The target is an iron-sulfur cluster assembly accessory protein from a Chloroflexota bacterium, or possibly one domain of it. Its binding site spans several strands, the adjoining loops and part of a helix.

Target sequence: MPLIFTERARAALKRLLDETEHEPGQVIRMRSDVHGHYHLVLGARQEDDQAVEHEGEVVLVIKASVGAHLAEHLRGAELDILETAEGPVLDVPKVQEGR

Starting minibinder, 85 residues: SKEPVELKVEDGRPKAASFDDGLFIVIVEKNGRDYVVTYDLDRNKVSEEAFPPDERVLFRPVRSDRKPPYSAYVEDGVVYVRELN

Predicted starting complex, target first:
Amino acid sequence: MPLIFTERARAALKRLLDETEHEPGQVIRMRSDVHGHYHLVLGARQEDDQAVEHEGEVVLVIKASVGAHLAEHLRGAELDILETAEGPVLDVPKVQEGR
Amino acid sequence: SKEPVELKVEDGRPKAASFDDGLFIVIVEKNGRDYVVTYDLDRNKVSEEAFPPDERVLFRPVRSDRKPPYSAYVEDGVVYVRELN
């Protein structure tokens, strides 16, 4: 099952990439840490990454195993950008501890 | 309480901070790399993990908690945490 972002989220990722000084070949990459938190980083696409596109352009990549794990928990639910008092955030549901 | 409290970072320069899923999360730069450093509710360090040297953390939060009980931020090189509500 693919990892699904809303159009609003894909557009926001495009703007983030465009607003960020980066070298050719750098993309936004979503990483997980040892506690299962996610981070957006600027980095190079890796061989085993899956890509998220907006209007034919890659706007985010994620290691395929991490993306598959997240997609399993989301069960087709879409990832979205939510507005908060501190600005926009990418809302990613928690991974259940009992997995 | 709504008054912020300092979370002391022992090493490196804090760049960003947040709270998610029971942990304070601080992005720290040291030695030309970004690190994710986590702290529990008593502000004790729980973990530290280096990102690859060719990756830079973007300061757009990714969160799982829609109504977090705490916030964290960096102001003038200092990490503050605050209980919300």
């Amino acid at each position: 099952m693919p990892l699904i972002f809303t159009e609003r989220a894909r557009a926001a990722l495009k703007r983030l990439l465009d607003e960020t000084e980066h070298e050719p070949g750098q993309v936004i990459r979503m990483r997980s840490d040892v506690h299962g938190h996610y981070h957006l980083v600027l980095g190079a696409r890796q061989e085993d990454d899956q890509a998220v596109e907006h209007e034919g352009e890659v706007v985010l990549v994620i290691k395929a195993s991490v993306g598959a794990h997240l997609a399993e928990h989301l069960r087709g639910a879409e990832l979205d950008i939510l507005e908060t008092a501190e600005g926009p955030v990418l809302d990613v549901p928690k991974v259940q501890e009992g997995r | 309480s709504k008054e912020p409290v300092e979370l002391k970072v022992e090493d490196g320069r804090p760049k960003a901070a947040s709270f998610d899923d029971g942990l304070f999360i601080v992005i720290v730069e040291k030695n030309g790399r970004d690190y994710v450093v986590t702290y529990d509710l008593d502000r004790n360090k729980v973990s530290e993990e280096a990102f690859p040297p060719d990756e830079r953390v973007l300061f757009r939060p990714v969160r799982s908690d829609r109504k977090p009980p705490y916030s964290a931020y960096v102001e003038d090189g200092v990490v503050y945490v605050r209980e919300l509500n």

All structures and binding outcomes here are predicted from modelled complexes, not measured. Each step makes substitutions in the template, meaning the best binder so far.

Q: What is the expected affinity change for E55A?

A: A large decrease. Binder Glu55 forms salt bridges with target Arg29 and Arg31, whereas alanine touches only target Val41. Losing that charge pairing probably explains the drop, and Glu55 stays.

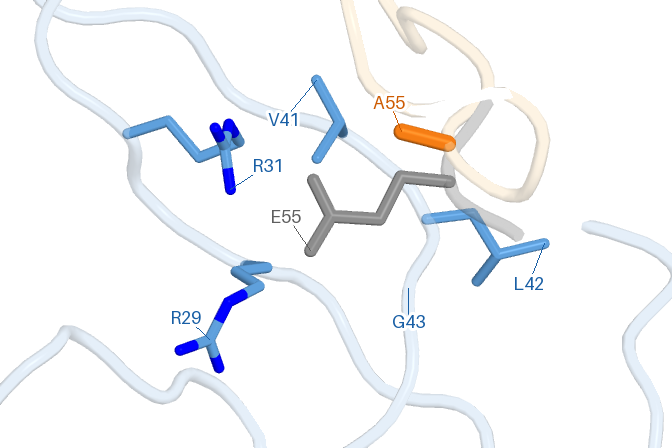
E55A beside target Arg29, Arg31 and Val41, with the old side chain gray, the new one orange and target residues blue. Dashes in these pictures mark polar contacts in a single prediction; the description keeps to bonds found in a majority of the models.

Q: I need a binder at least as good as the template. Does L23A+R60E+R63S clear that bar?

A: No, it is predicted to fall short. Alanine gives up Leu23's packing against target His35 and His37, Ser63 lacks Arg63's backbone hydrogen bond to target Val92, and Glu60 grazes the like-charged target Glu86. Any of these could contribute.

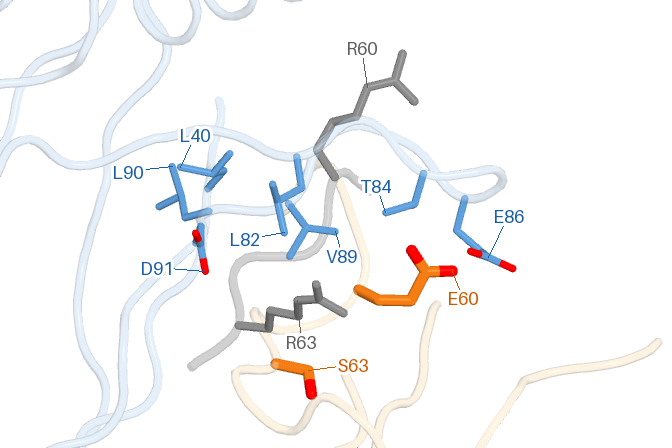
R63S and R60E with target Glu86, Val89 and Leu90.

Q: Does L23M+E49N+L58E gain or lose affinity?

A: It loses heavily in the prediction. In the template, Leu58 nestles among target Leu16, Ile28, Val41 and Leu42, where a carboxylate would probably be costly to bury. The variant cannot be placed reliably, however, and the other substitutions also alter interface residues.

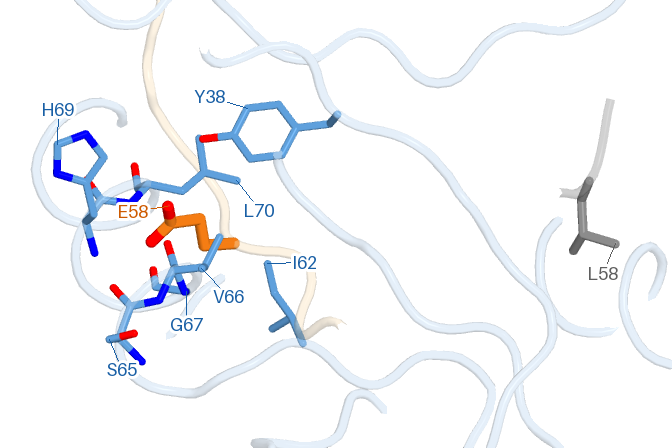
L58E, with the variant laid onto the earlier pose, and target Tyr38, Ile62 and Val66.

Q: What affinity change is expected for I25V+D54Q+L58I?

A: None to speak of, so the template stays. Ile58 keeps leucine's hydrophobic partners and its backbone hydrogen bond to target Leu40, suggesting that either aliphatic shape fits. The shorter Val25 loosens contact with target His37, and binder position 54 remains peripheral.

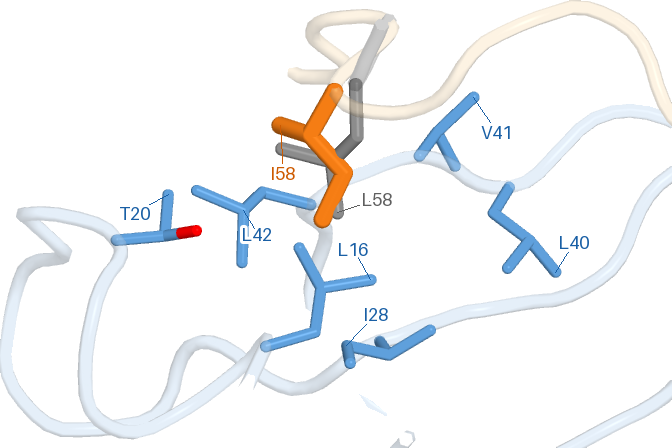
L58I among target Leu16, Ile28, Val41 and Leu42.

Q: Does I27V+V36T+E55D at least match the template?

A: No, it falls far short in the prediction, with no dependable binding geometry. Aspartate keeps Glu55's charge but may not reach both target arginines, while threonine adds polarity where Val36 meets target His39. Neither explanation is tested alone.

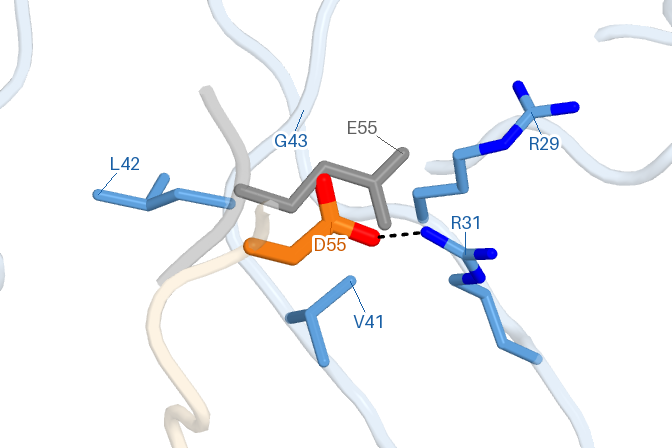
E55D with target Arg29, Arg31 and Val41.

Q: Tell me whether F51Y+V57A+D65N gains or loses affinity.

A: It loses much of its predicted affinity. Binder Phe51 rests against target His39 and Val41, where an added hydroxyl might fit poorly, while Val57 and Asp65 only skim the target. With the variant's placement uncertain, the cause remains open.

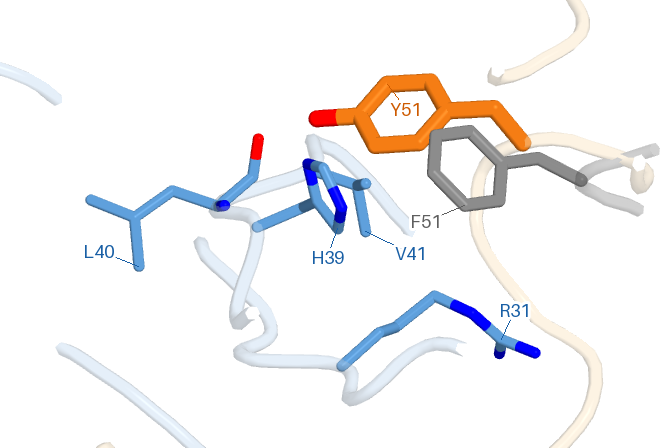
F51Y, with the variant laid onto the earlier pose, near target Arg31, His39 and Val41.

Q: What is the expected affinity change for D21S?

A: Essentially none. Serine gives up Asp21's salt bridge to target Lys94, so this pair seems to matter much less than those made by binder Glu55. The template keeps Asp21.

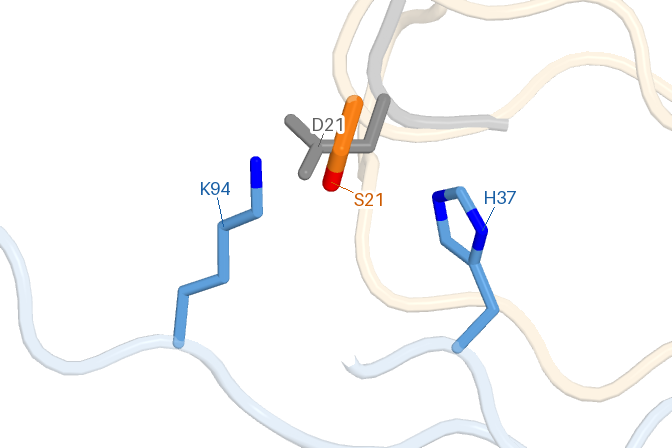
D21S with target His37 and Lys94.

Q: Is D21S+E49L+P61W at least as good as the template?

A: No, its computed binding is weaker. Trp61 gains a backbone hydrogen bond to target Leu90, but Leu49 cannot make Glu49's bond to the backbone of target Val34, and binder Pro52 and Leu58 lose some packing. D21S is neutral alone, which points toward the other substitutions or the combination.

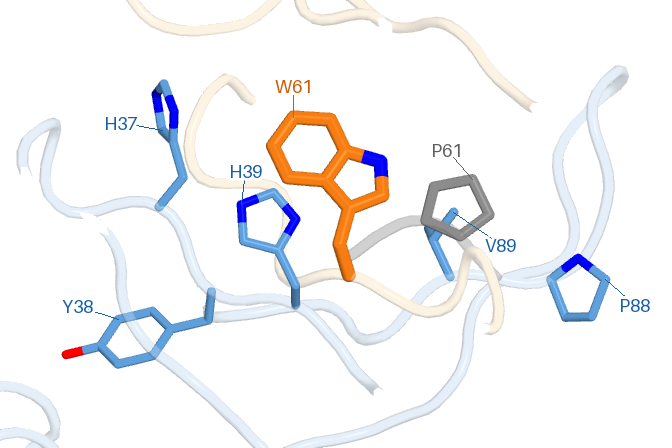
P61W with target Tyr38, Pro88 and Val89.

Q: Does Y73F gain or lose affinity?

A: It gains predicted affinity and becomes the template. The substitution removes a hydroxyl from a binder strand, but neither ring contacts the target steadily at this step, so the contacts do not explain the gain.

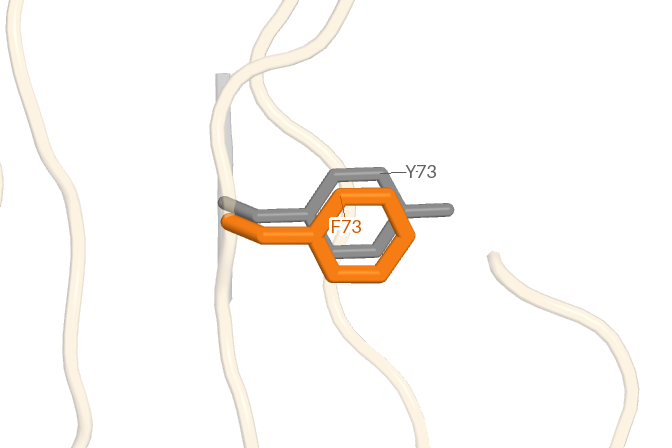
Y73F, with no target residue close enough to draw.

Q: What affinity change is expected for E29R+F59P+R60M?

A: An increase, and all three enter the template. In the binder's loop, Pro59 meets target Leu16, which Phe59 does not. Met60 keeps Arg60's contacts with target Leu16, Leu40 and Pro88 and adds Ile81. An uncharged side chain plausibly suits this greasy patch better, though no substitution is isolated. Binder Arg29 makes no lasting contact.

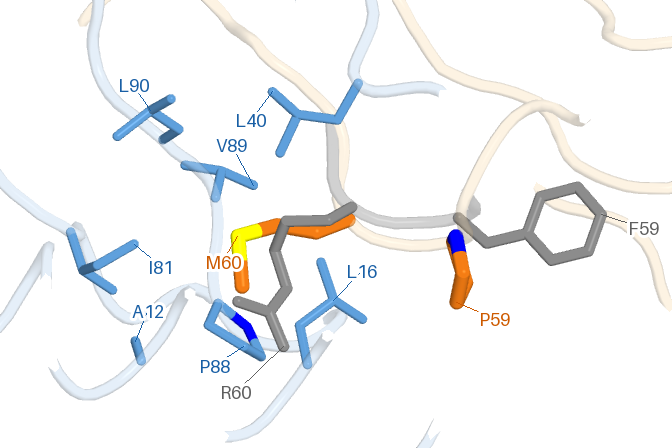
R60M and F59P with target Leu16, Leu40, Ile81 and Pro88.

Q: Does K2G+L23Q+Y39F clear the bar set by this template?

A: Yes, it matches it in the prediction, but is not carried forward. Gln23 trades leucine's packing on target His37 for a hydrogen bond, while binder Asp20 lets go of that histidine, perhaps an even exchange. Binder positions 2 and 39 stay off the interface.

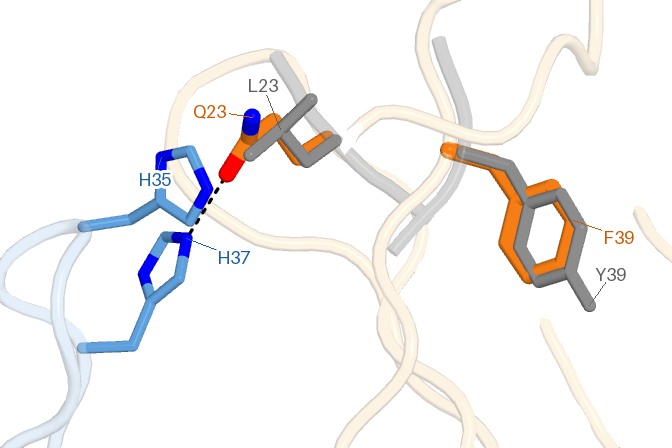
L23Q and Y39F with target His35 and His37.

Q: Tell me whether A16L+L23Q+R66K gains or loses affinity.

A: It gains modelled affinity and becomes the template. Gln23 again bonds to target His37, and binder Phe73 and Arg82 now engage target Glu86. L23Q also appears in the previous, neutral step, so Leu16 or Lys66 of the binder may help indirectly, although neither holds a target contact.

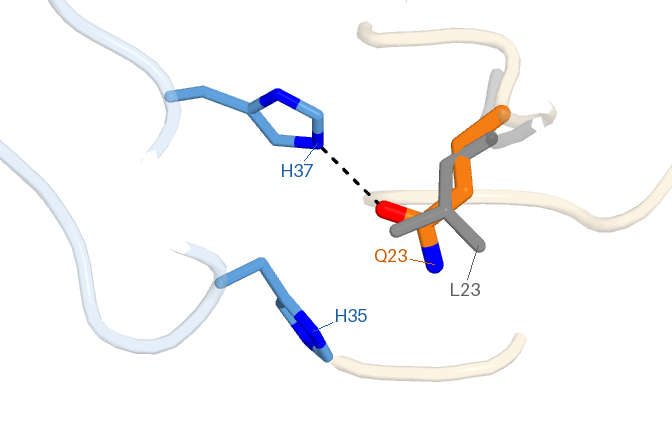
L23Q with target His35 and His37.

Q: What is the expected affinity change for R56I+P61I+R82L?

A: Little or none, and the template stands. Both isoleucines preserve the backbone hydrogen bonds to target Leu42 and Leu90. Leu82 gives up the salt bridge to target Glu86, but binder Arg63 takes it over, possibly compensating.

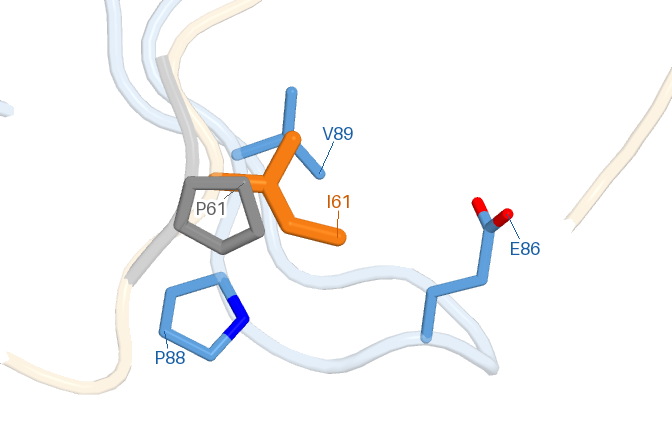
P61I with target Glu86, Pro88 and Val89.

Q: I need to at least equal the template. Does R56F+P61V+R63P manage that?

A: No, it is predicted to fall short. Phe56 and Val61 keep their backbone bonds, but Pro63 loses those Arg63 makes to target Leu90 and Val92. Proline has no amide hydrogen to donate, making it a likely culprit, though other contacts also disappear.

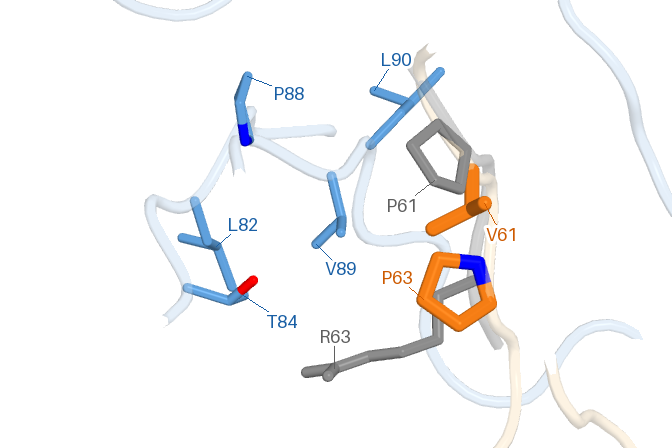
R63P and P61V with target Pro88, Val89 and Leu90.

Q: Does D54L+V57F+F73N gain or lose affinity?

A: Predicted affinity falls sharply, and the binder docks differently. Positions 54 and 57, previously marginal, now make packing contacts: Leu54 with target Leu70 and His73, and Phe57 with target Leu82, Val89 and Asp91. Binder Asn73 bonds to target Lys63 instead of resting on Glu86. The added hydrophobic surface may encourage a competing arrangement.

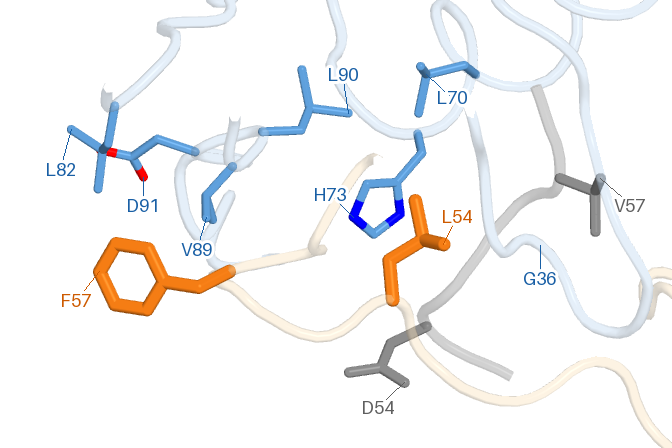
D54L and V57F, with the old binder laid onto the new pose, near target Leu70, His73, Leu82 and Val89.

Q: What affinity change is expected for E49Q?

A: None of note, so Glu49 stays. Glutamine removes a negative charge beside target Asp33 and keeps the hydrogen bond to the backbone of target Val34. The apparent repulsion probably costs little.

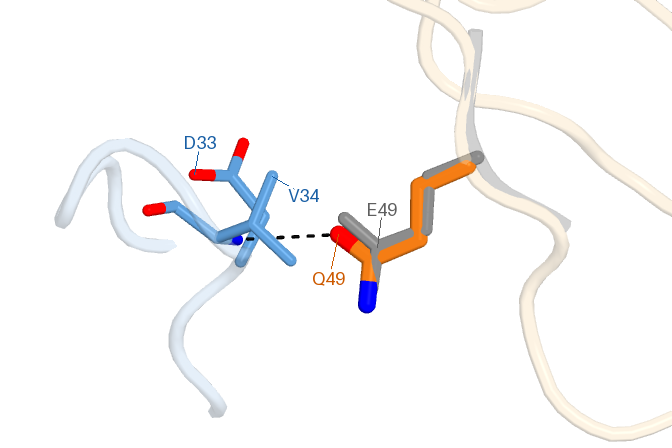
E49Q with target Asp33 and Val34.

Q: Does E49M measure up to the template?

A: Yes, it is predicted to match it, though it does not replace it. Methionine still lies against target Asp33 and Val34 but lacks the hydrogen bond, suggesting that this bond is dispensable too.

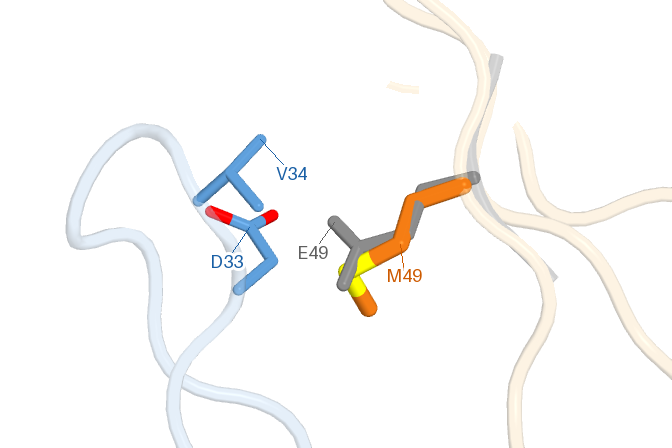
E49M with target Asp33 and Val34.

Q: Tell me whether E55F+V62M+R82K gains or loses affinity.

A: It suffers a large predicted loss. Phe55 touches target Arg29 and Arg31 but cannot pair with their charges, echoing E55A. The longer Met62 reaches target Met30 while losing Val92, and Lys82 drops the bridge to target Glu86, so the blame may be shared.

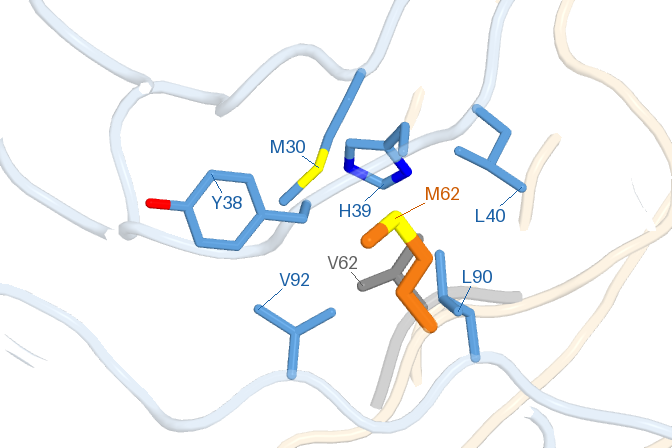
V62M with target Met30, Tyr38, Leu40, Leu90 and Val92.

The best design carries A16L+L23Q+E29R+F59P+R60M+R66K+Y73F and is predicted to bind far better than the start, with a confidently modelled interface.

Final sequence: SKEPVELKVEDGRPKLASFDDGQFIVIVRKNGRDYVVTYDLDRNKVSEEAFPPDERVLPMPVRSDKKPPYSAFVEDGVVYVRELN

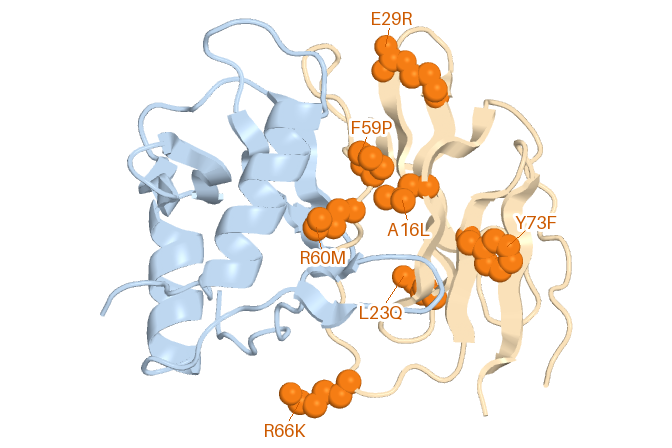
The final complex, with the target pale blue, the binder pale orange and side chains that differ from the start as orange spheres.

The predictions favor a binder loop that hydrogen-bonds, backbone to backbone, with target Leu40, Leu42, Leu90 and Val92. Its clearest side-chain need is glutamate at position 55, facing target Arg29 and Arg31. Hydrophobic packing comes from leucine or isoleucine at 58, together with binder Phe51, Pro59, Met60 and Val62, although these are tested only in combinations.

Outside that loop, the models prefer phenylalanine to tyrosine at binder position 73 and accept leucine or glutamine at 23, against target His37. The charges at binder positions 21 and 49 appear optional. The predictions argue most directly against replacing Glu55 and, more tentatively, against a charge at 58, proline at 63, or bulky hydrophobic groups at 54 and 57.